The starting design is a 75-residue minibinder of three helices, set against a DUF1934 domain-containing protein from Lachnospiraceae. Nothing here is measured: every structure and every effect on binding is predicted.

Target sequence: MTKEVLVRIAGLHFDLKENGETDLQEAEDEKIEIVVPGQYFLKNGKHYILYEEIEESGLGVTKNTLKVTGDYRVEMKKSGVLTSYMVFEKGKKYVSSYKTPYGQMQIGTDTKELTIISEEEKIRIFVRYTLEAEDEAVAESRIRIEVVPRECAFPA

Starting binder: SRAEEFAKRLRKLLESAKKEFEGKTEEAEEFEEKVLKYLDKLEKKPDFNENLSDLYPFYFVLNFREKKLRERRRQ

Predicted structure:
């Protein structure tokens, strides 16, 4: 993997209805992904991917850090208008304090499915998890991430 | 579209949260202004990347609090 990378990300969030169901039929039609430049480094055997999202409409810059440990754990820190820190490890629940200008609450992630495939020139991540507010499931989310070397147009 | 529905609903939740919070801090006002600008753009471009928005955890927090407030008002 090169220092300079492209990060391809797709994510979907679904409200959980009172009966625990989601609206699955619309998810595929609204699947949107982004591709952004980023930075990669390997430290103490762990993969670190840093990328930024710039919002023209006024949210400013969101700085993202992915930390990939083996094939079993992903940590995601987003720092922007709000700061969130999530840990994904299959069969594990991680709880943190979520702070907003309107108050603070415990937010949890309950990882239902995690796939990490790390190859020499590609890292692929899939996460399916439920988001919990004060131990109550409120949403289901799915995230796919692919990290590849940033190719220069001339040497292709 | 999903993006338009998300924006509509978050606007309502934000208005409700603002009424329930006592302190109007400069931080909260700046945050609200930024969120409202973002939602305005999201409604104009429904294919904009709302699914990756930092605002989804915030949306779910507010939605959860709204439900709890409703339950309390019912006694």
């Amino acid at each position: 993997m090169t220092k300079e990378v492209l990060v391809r990300i797709a994510g979907l969030h679904f409200d959980l209805k009172e009966n625990g169901e989601t609206d699955l039929q619309e998810a595929e039609d609204e699947k949107i992904e982004i591709v952004v430049p980023g930075q990669y480094f390997l430290k103490n055997g762990k993969h670190y991917i840093l990328y930024e999202e710039i919002e023209e409409s006024g949210l400013g810059v969101t700085k993202n850090t992915l930390k990939v440990t083996g094939d079993y754990r992903v940590e995601m820190k987003k720092s922007g208008v709000l700061t969130s820190y999530m840990v994904f490890e299959k069969g594990k629940k991680y709880v943190s304090s979520y702070k907003t200008p309107y108050g603070q609450m415990q937010i949890g992630t309950d990882t239902k499915e995690l796939t990490i495939i790390s190859e020499e020139e590609k890292i692929r991540i899939f996460v399916r998890y439920t988001l919990e507010a004060e131990d109550e499931a409120v949403a289901e989310s799915r995230i796919r991430i692919e990290v590849v070397p940033r190719e220069c147009a001339f040497p292709a | 579209s999903r993006a338009e529905e998300f924006a509509k609903r978050l606007r309502k939740l934000l208005e409700s949260a603002k009424k329930e919070f006592e302190g109007k801090t400069e931080e909260a006002e700046e945050f609200e202004e930024k969120v409202l600008k973002y939602l305005d753009k999201l409604e104009k471009k429904p294919d904009f990347n709302e699914n990756l928005s930092d605002l989804y955890p915030f949306y779910f927090v507010l939605n959860f609090r709204e439900k709890k407030l409703r339950e309390r008002r019912r006694q």

The third helix supplies most of the interface. Its F58 lies against target L82, Y98, T100 and Y102, its F60 against target H13, D15, L131 and A139, and its D54 and K68 form salt bridges with target K78 and E136, respectively. From the second helix, F31 reaches target V81, L82, P101 and Y102, while the loop between these helices passes target G11, E30 and I32. This design serves as the current lead until a variant improves on it.

Trial 1 makes N51I in the binder's loop, where the asparagine rests against target G11. Compared with the current lead, predicted binding is stronger. The isoleucine meets target I32 instead, and the pairing of two nonpolar side chains is a plausible source of the gain. N51I is carried forward.

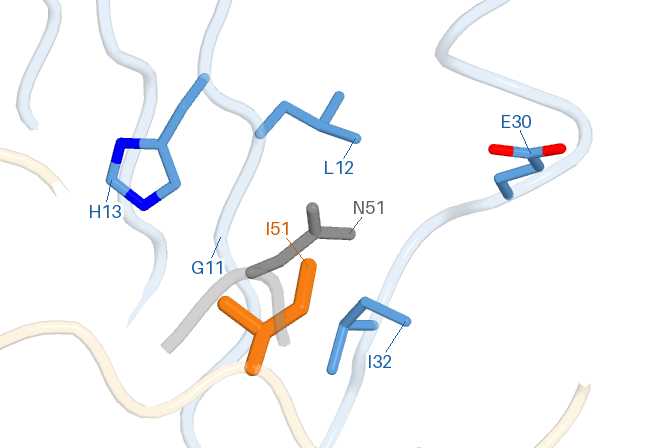
N51I beside target G11, L12, H13, E30 and I32, with the old side chain gray, the new one orange and target residues blue. The close-ups each come from a single predicted structure, whose polar contacts are dashed; the text counts only contacts that most of the models share.

Trial 2 makes F31V in the second helix, replacing the ring that spans target V81, L82, P101 and Y102. With this mutation, binding would probably be severely compromised. Valine keeps only target P101, and is likely too short to cover this broad hydrophobic patch.

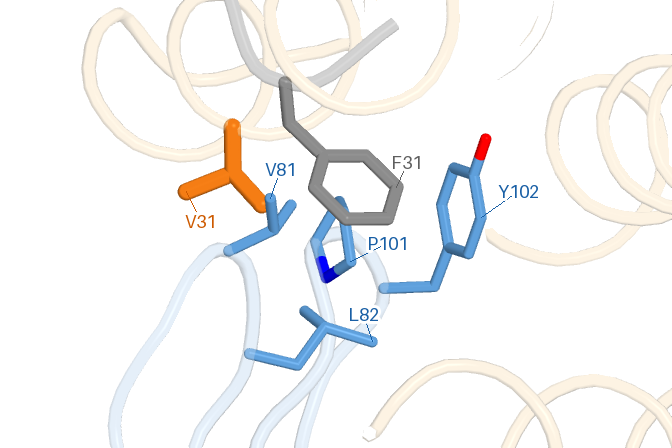
F31V with target V81, L82, P101 and Y102.

Trial 3 pairs K37Y with F58L. Binder K37 only grazes target S57 and G58, while F58 lies against target L82, Y98, T100 and Y102 and hydrogen-bonds to that Y98 through its backbone. Following these mutations, the complex is predicted to be less stable. The new tyrosine reaches target L59, but the leucine makes only glancing contacts. Loss of the ring is the likelier cause, although the two changes are not separated.

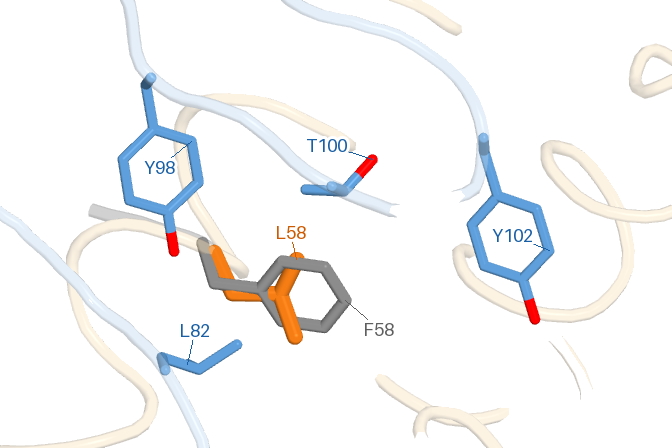
F58L with target L82, Y98, T100 and Y102.

Trial 4 makes K34L in the second helix, where the lysine leans on target G58. This variant is predicted to be a weaker binder than the current lead. Leucine merely brushes target G58, L59 and V81, and binder E32 loses its hydrogen bond to target Y102. The long, flexible lysine may follow this target loop better than a branched side chain can.

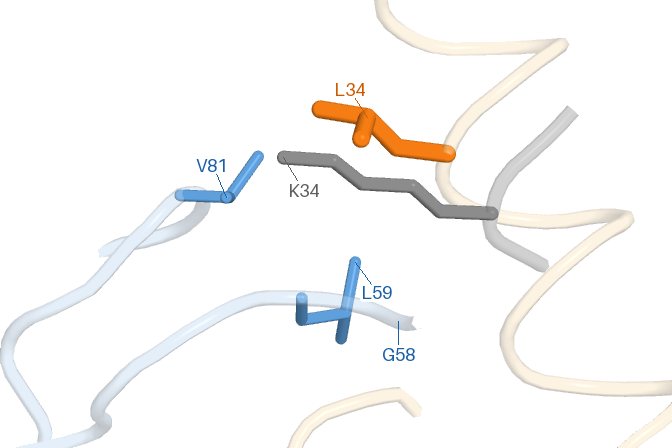
K34L with target G58, L59 and V81.

Trial 5 combines Y38F, I51N and S53N. In the second helix Y38 touches target E55 and L59, in the loop I51 touches target I32, and early in the third helix S53 scarcely reaches target K78. In the model, the variant looks like a better binder than the current lead. Binder F38 keeps the tyrosine's partners, the restored N51 now lies against target E55 and L59, and N53 hydrogen-bonds to target H13. That bond and a resettled loop may explain the gain, but no single mutation can be credited. All three are kept, which undoes N51I.

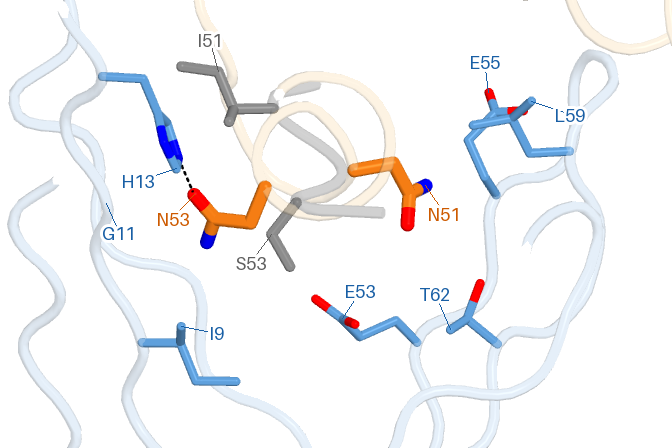
I51N and S53N with target residues including H13, E53, E55 and L59.

Trial 6 makes F60L in the third helix, where the ring touches target H13, F14, D15, L131 and A139. For this binder, the mutation is predicted to hinder binding. Leucine contacts target L131, V138 and A139 but gives up H13 through D15, which suggests that an aromatic ring is needed to bridge these strands.

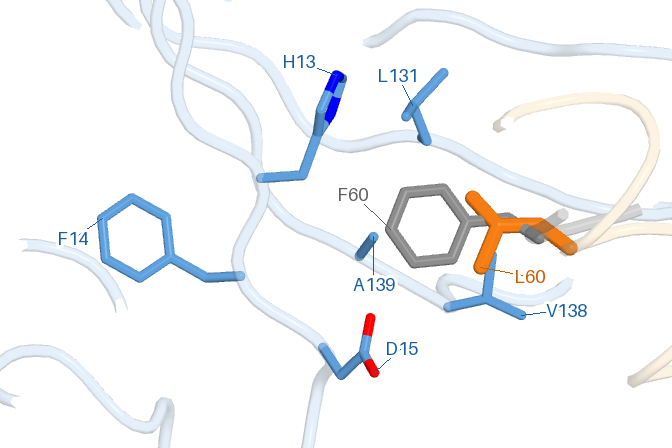
F60L with target H13, F14, D15, L131, V138 and A139.

Trial 7 combines K18R, A28V and F31V. Binder K18 skims target Y102, A28 skims target P101 and Y102, and F31 covers both along with target V81 and L82. Against the current lead, computed binding is weaker. The arginine stays peripheral, V28 settles onto target P101 and Y102, and V31 holds only target V81 and P101. The drop is milder than with F31V alone, so binder V28 may cover part of the vacated patch, though the lead has also changed in between.

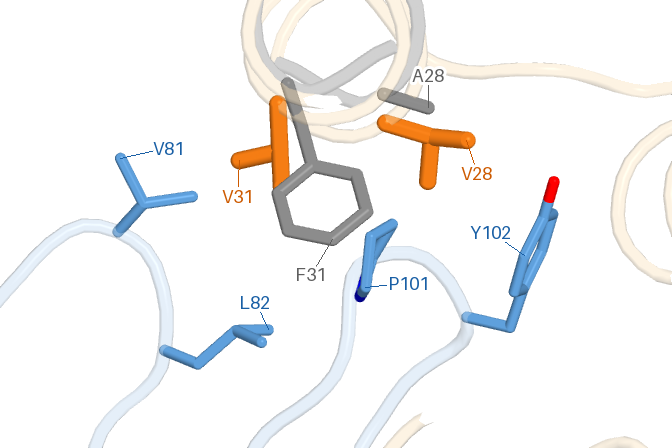
F31V and A28V with target V81, L82, P101 and Y102.

Trial 8 combines R2F, F60Y and V61Q. Binder R2, in the first helix, lightly touches target H13, F14 and E30; F60 bridges the target's H13 and L131 strands; and V61 sits on target Y98 and M105. If these mutations were made, binding would probably suffer badly. The binder shifts, with F2 on target I32, Y60 hydrogen-bonded to target D15, and Q61 retaining only target M105. A polar glutamine on a hydrophobic surface is a reasonable suspect, but it is not tested alone.

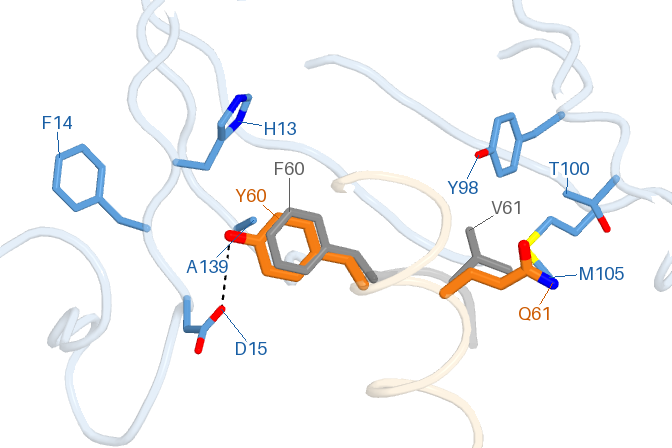
F60Y and V61Q with target residues including H13, D15, Y98 and M105.

Trial 9 makes L52E at the start of the third helix, where the leucine has no consistent target contact in the current lead. Following L52E, the modelled complex is far less stable. The glutamate hardly reaches target H13, the binder shifts, and its F31 comes off target V81 and L82. The leucine may help hold the binder's own structure in place, a job poorly suited to a charged residue.

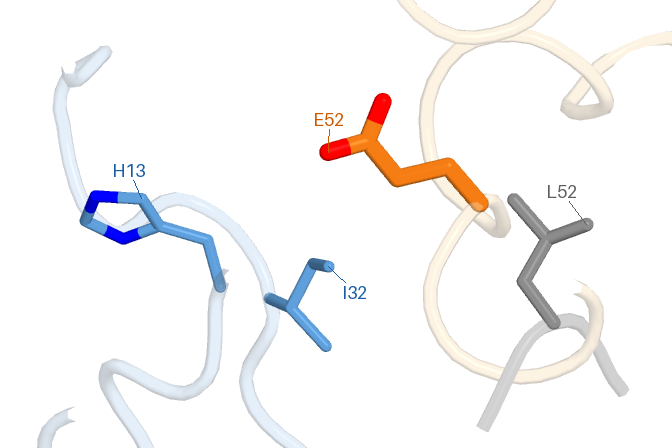
L52E near target H13 and I32, with the old binder laid onto the new pose.

Trial 10 makes V35R in the second helix, where the valine just brushes target L59. The variant is expected to be a much weaker binder than the current lead. Arginine finds no lasting partner on the target, while binder K34 loses target G58 and binder F38 and K41 lose target E55. A bulky charge here probably disturbs how the helix sits.

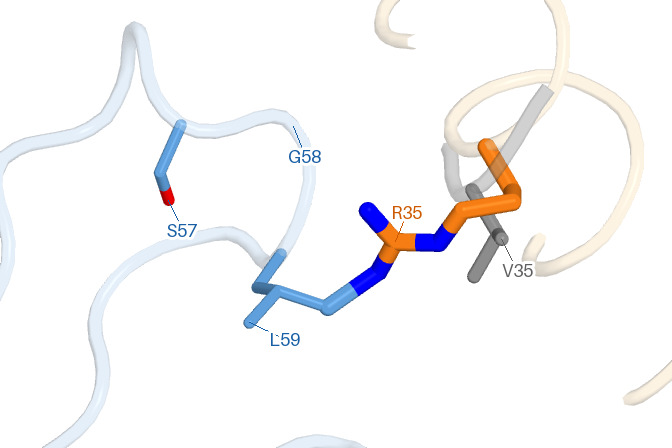
V35R with target S57, G58 and L59.

Trial 11 pairs R2K with F58V. Binder R2 lies loosely by target H13, F14 and E30, and F58 occupies the patch of target L82, Y98, T100 and Y102. As predicted here, the variant looks like a far worse binder than the current lead. Lysine gains a salt bridge with target E30, but valine retains only target L82 and Y98, without the backbone hydrogen bond. Together with trial 3, this points to a need for the ring, although neither trial isolates it.

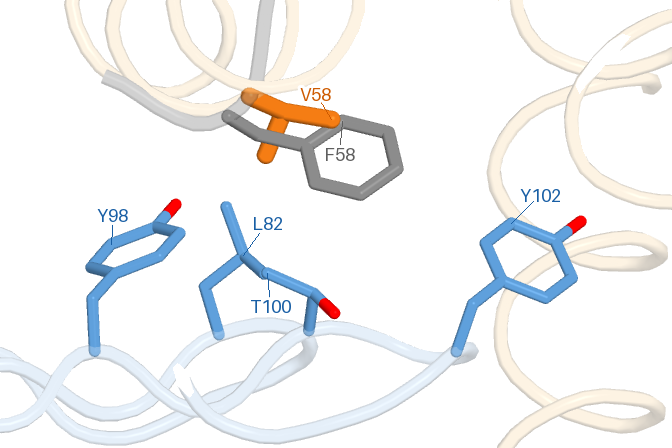
F58V with target L82, Y98, T100 and Y102.

Trial 12 pairs F31R with R65E. Binder F31 covers target V81, L82, P101 and Y102, while R65, in the third helix, grazes target Y102, G103 and M105. The pair is predicted to hinder binding greatly. The variant cannot be placed reliably on the target, so there are no new contacts to interpret. Putting a charge into the hydrophobic patch is a likely cost, and the charge reversal at binder position 65 may add to it.

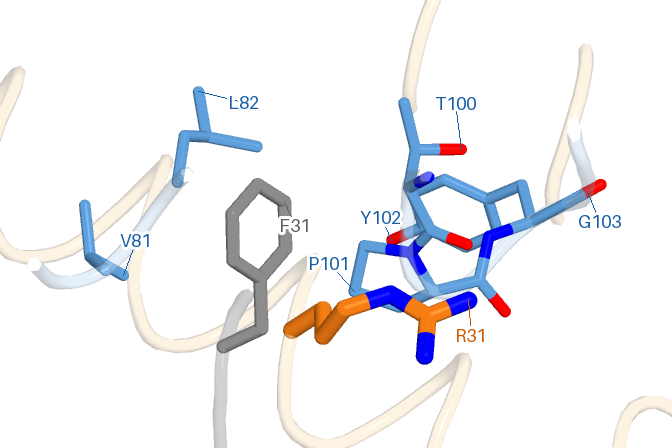
F31R laid onto the earlier design's pose, with target V81, L82 and T100 through G103.

Trial 13 makes F38W, where the phenylalanine rests on target E55 and L59. Relative to the current lead, predicted binding is about equivalent. Tryptophan contacts target E56 and S57 instead, apparently trading one surface for another of similar value. The binder keeps F38.

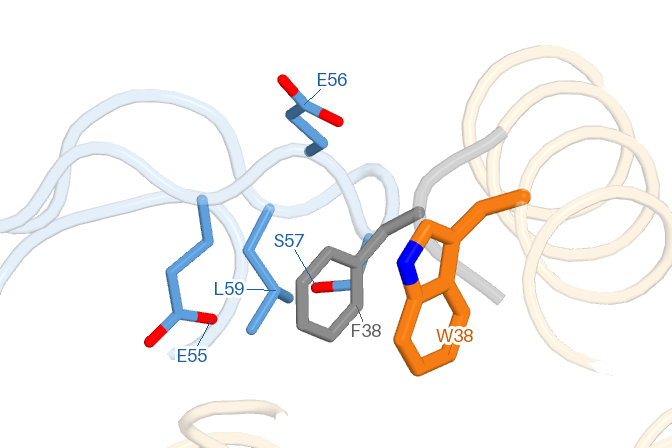
F38W with target E55, E56, S57 and L59.

Trial 14 makes D54N and P57D in the third helix. Binder D54 forms a salt bridge with target K78 and a hydrogen bond with target T62, close to the like charge of target E53; P57 touches target M86 and Y98. With both mutations, binding would probably be improved. Binder N54 hydrogen-bonds to target E53 and K78, and the preceding loop gains hydrogen bonds to target E33, E53 and I54. Removing the repulsion plausibly lets that loop settle, whereas the faint contacts of binder D57 explain little. Both mutations are carried forward.

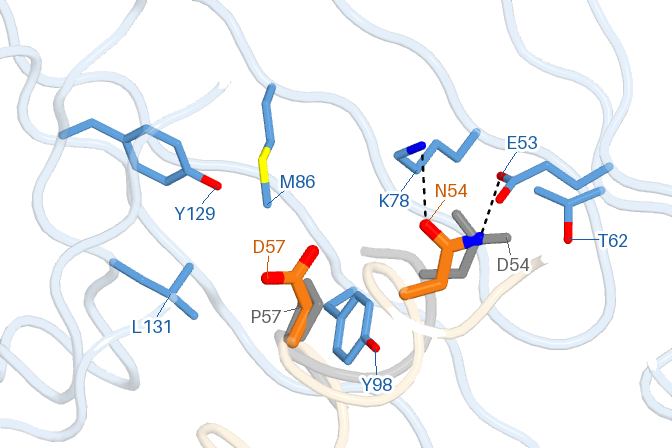
D54N and P57D with target residues including E53, T62, K78, M86 and Y98.

Trial 15 makes F64N and K67R farther along the same helix. Binder F64 lies over target A133, E134, E136 and V138, and K67 has no regular partner on the target. After these changes, the complex is computed to be more stable. The asparagine stays on target A133 and V138 and hydrogen-bonds to the backbone of the former. The arginine forms a salt bridge with target E136, though it also meets the like charge of target K17. Polar side chains seem to suit this partly acidic edge, and both are kept, with their separate shares unknown.

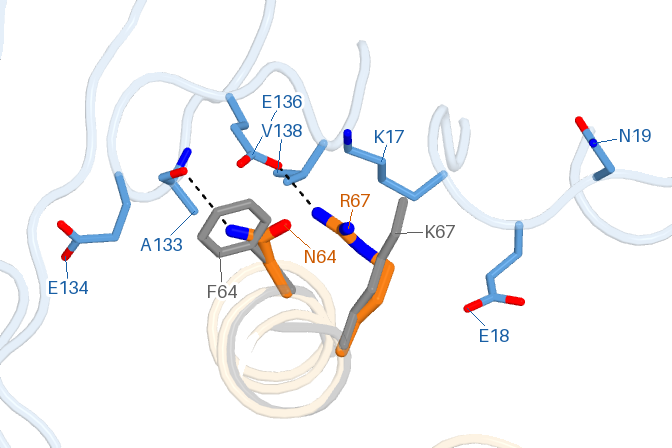
F64N and K67R with target residues including K17, A133, E134, E136 and V138.

Trial 16 combines E50A, N54D and R73K. Binder E50 hydrogen-bonds to the backbone of target I54, N54 bonds to target E53 and K78, and R73, near the binder's end, makes no lasting contact. This variant is predicted to bind more weakly than the current lead. Alanine loses the bond and the lysine stays uninvolved, while aspartate regains the salt bridge to target K78 but sits near target E53 and E55. Repulsion would fit trial 14 as well, although E50A may share the cost.

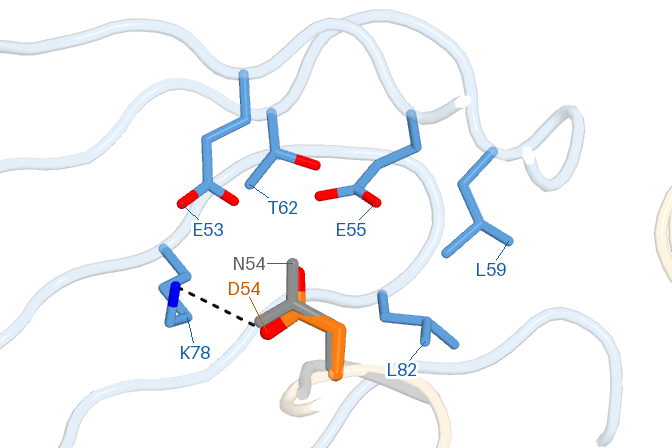
N54D with target E53, E55, L59, T62, K78 and L82.

Trial 17 pairs E32M with R65K. Binder E32, in the second helix, skims target Y102, while R65 now hydrogen-bonds to that residue's backbone and leans on target M105. In the model, the variant looks like a much worse binder than the current lead. Methionine settles against target Y102, and lysine keeps target M105 but loses the bond. The binder's loop also loses hydrogen bonds to target E53 and I54. These losses may contribute, but the local contacts do not fully explain so large a drop.

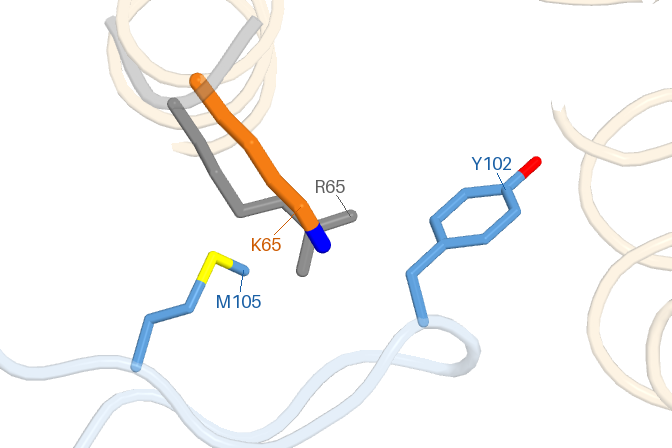
R65K with target Y102 and M105.

Trial 18 pairs N49T with F60Y. Binder N49 touches target I32 and hydrogen-bonds to the backbone of target E33, and F60 lies on target H13, D15, L131, V138 and A139. For this binder, the pair is predicted to be roughly binding-neutral. Threonine loses the bond, while tyrosine keeps most of the ring's contacts and hydrogen-bonds to target D15. Gain and loss may cancel, and the result suggests that F60Y alone does not account for trial 8. Neither mutation is kept.

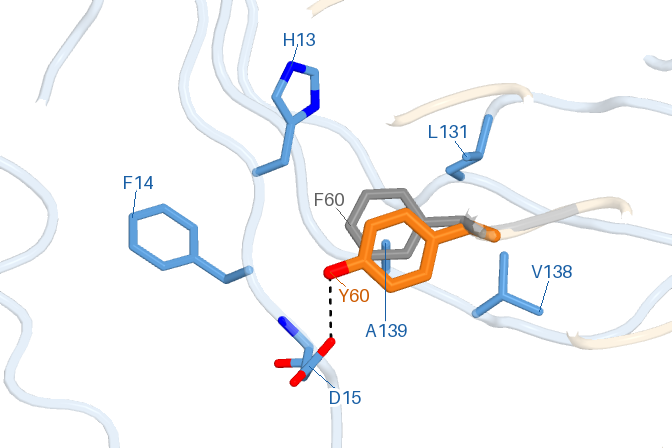
F60Y with target H13, F14, D15, L131, V138 and A139.

The best design overall is the one from trial 15, which differs from the start by Y38F, S53N, D54N, P57D, F64N and K67R. It is predicted to bind far better than the starting design, and its interface is modelled with confidence.

Final binder: SRAEEFAKRLRKLLESAKKEFEGKTEEAEEFEEKVLKFLDKLEKKPDFNENLNNLYDFYFVLNNRERKLRERRRQ

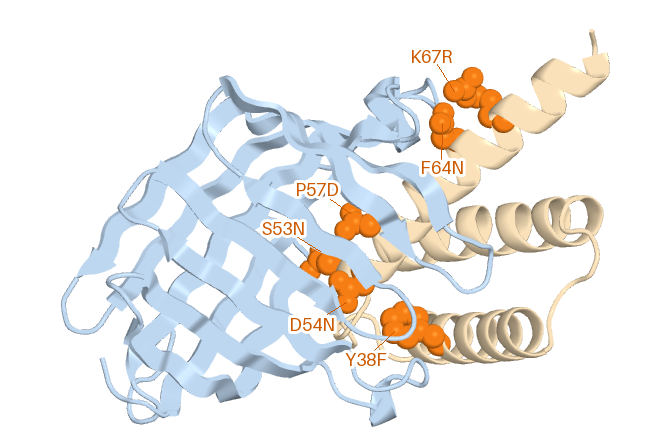
The final complex, with the target pale blue, the binder pale orange and side chains that differ from the start as orange spheres.

The predictions favor a binder built around three aromatic side chains. Binder F31 and F58 share the hydrophobic patch around target L82 and Y102, and F60 bridges the strands carrying target H13 and L131. Every variant with a smaller aliphatic residue at one of these positions fares worse, although position 58 is never changed alone. Tyrosine appears tolerable at binder position 60, and position 38 accepts different aromatic rings.

Around that core, the predictions favor polar side chains, on evidence from combined mutations. These are asparagine at binder position 53 for target H13, a neutral amide at 54 between target E53 and K78, asparagine at 64 for the backbone of target A133, and arginines at 65 and 67 for the backbone of target Y102 and the charge of target E136. They also favor keeping binder K34 and, less certainly, E50 and a nonpolar V61. They argue against an acid facing target E53, and against charges at binder positions 31, 35 and 52, even where the nonpolar residue being replaced hardly touches the target.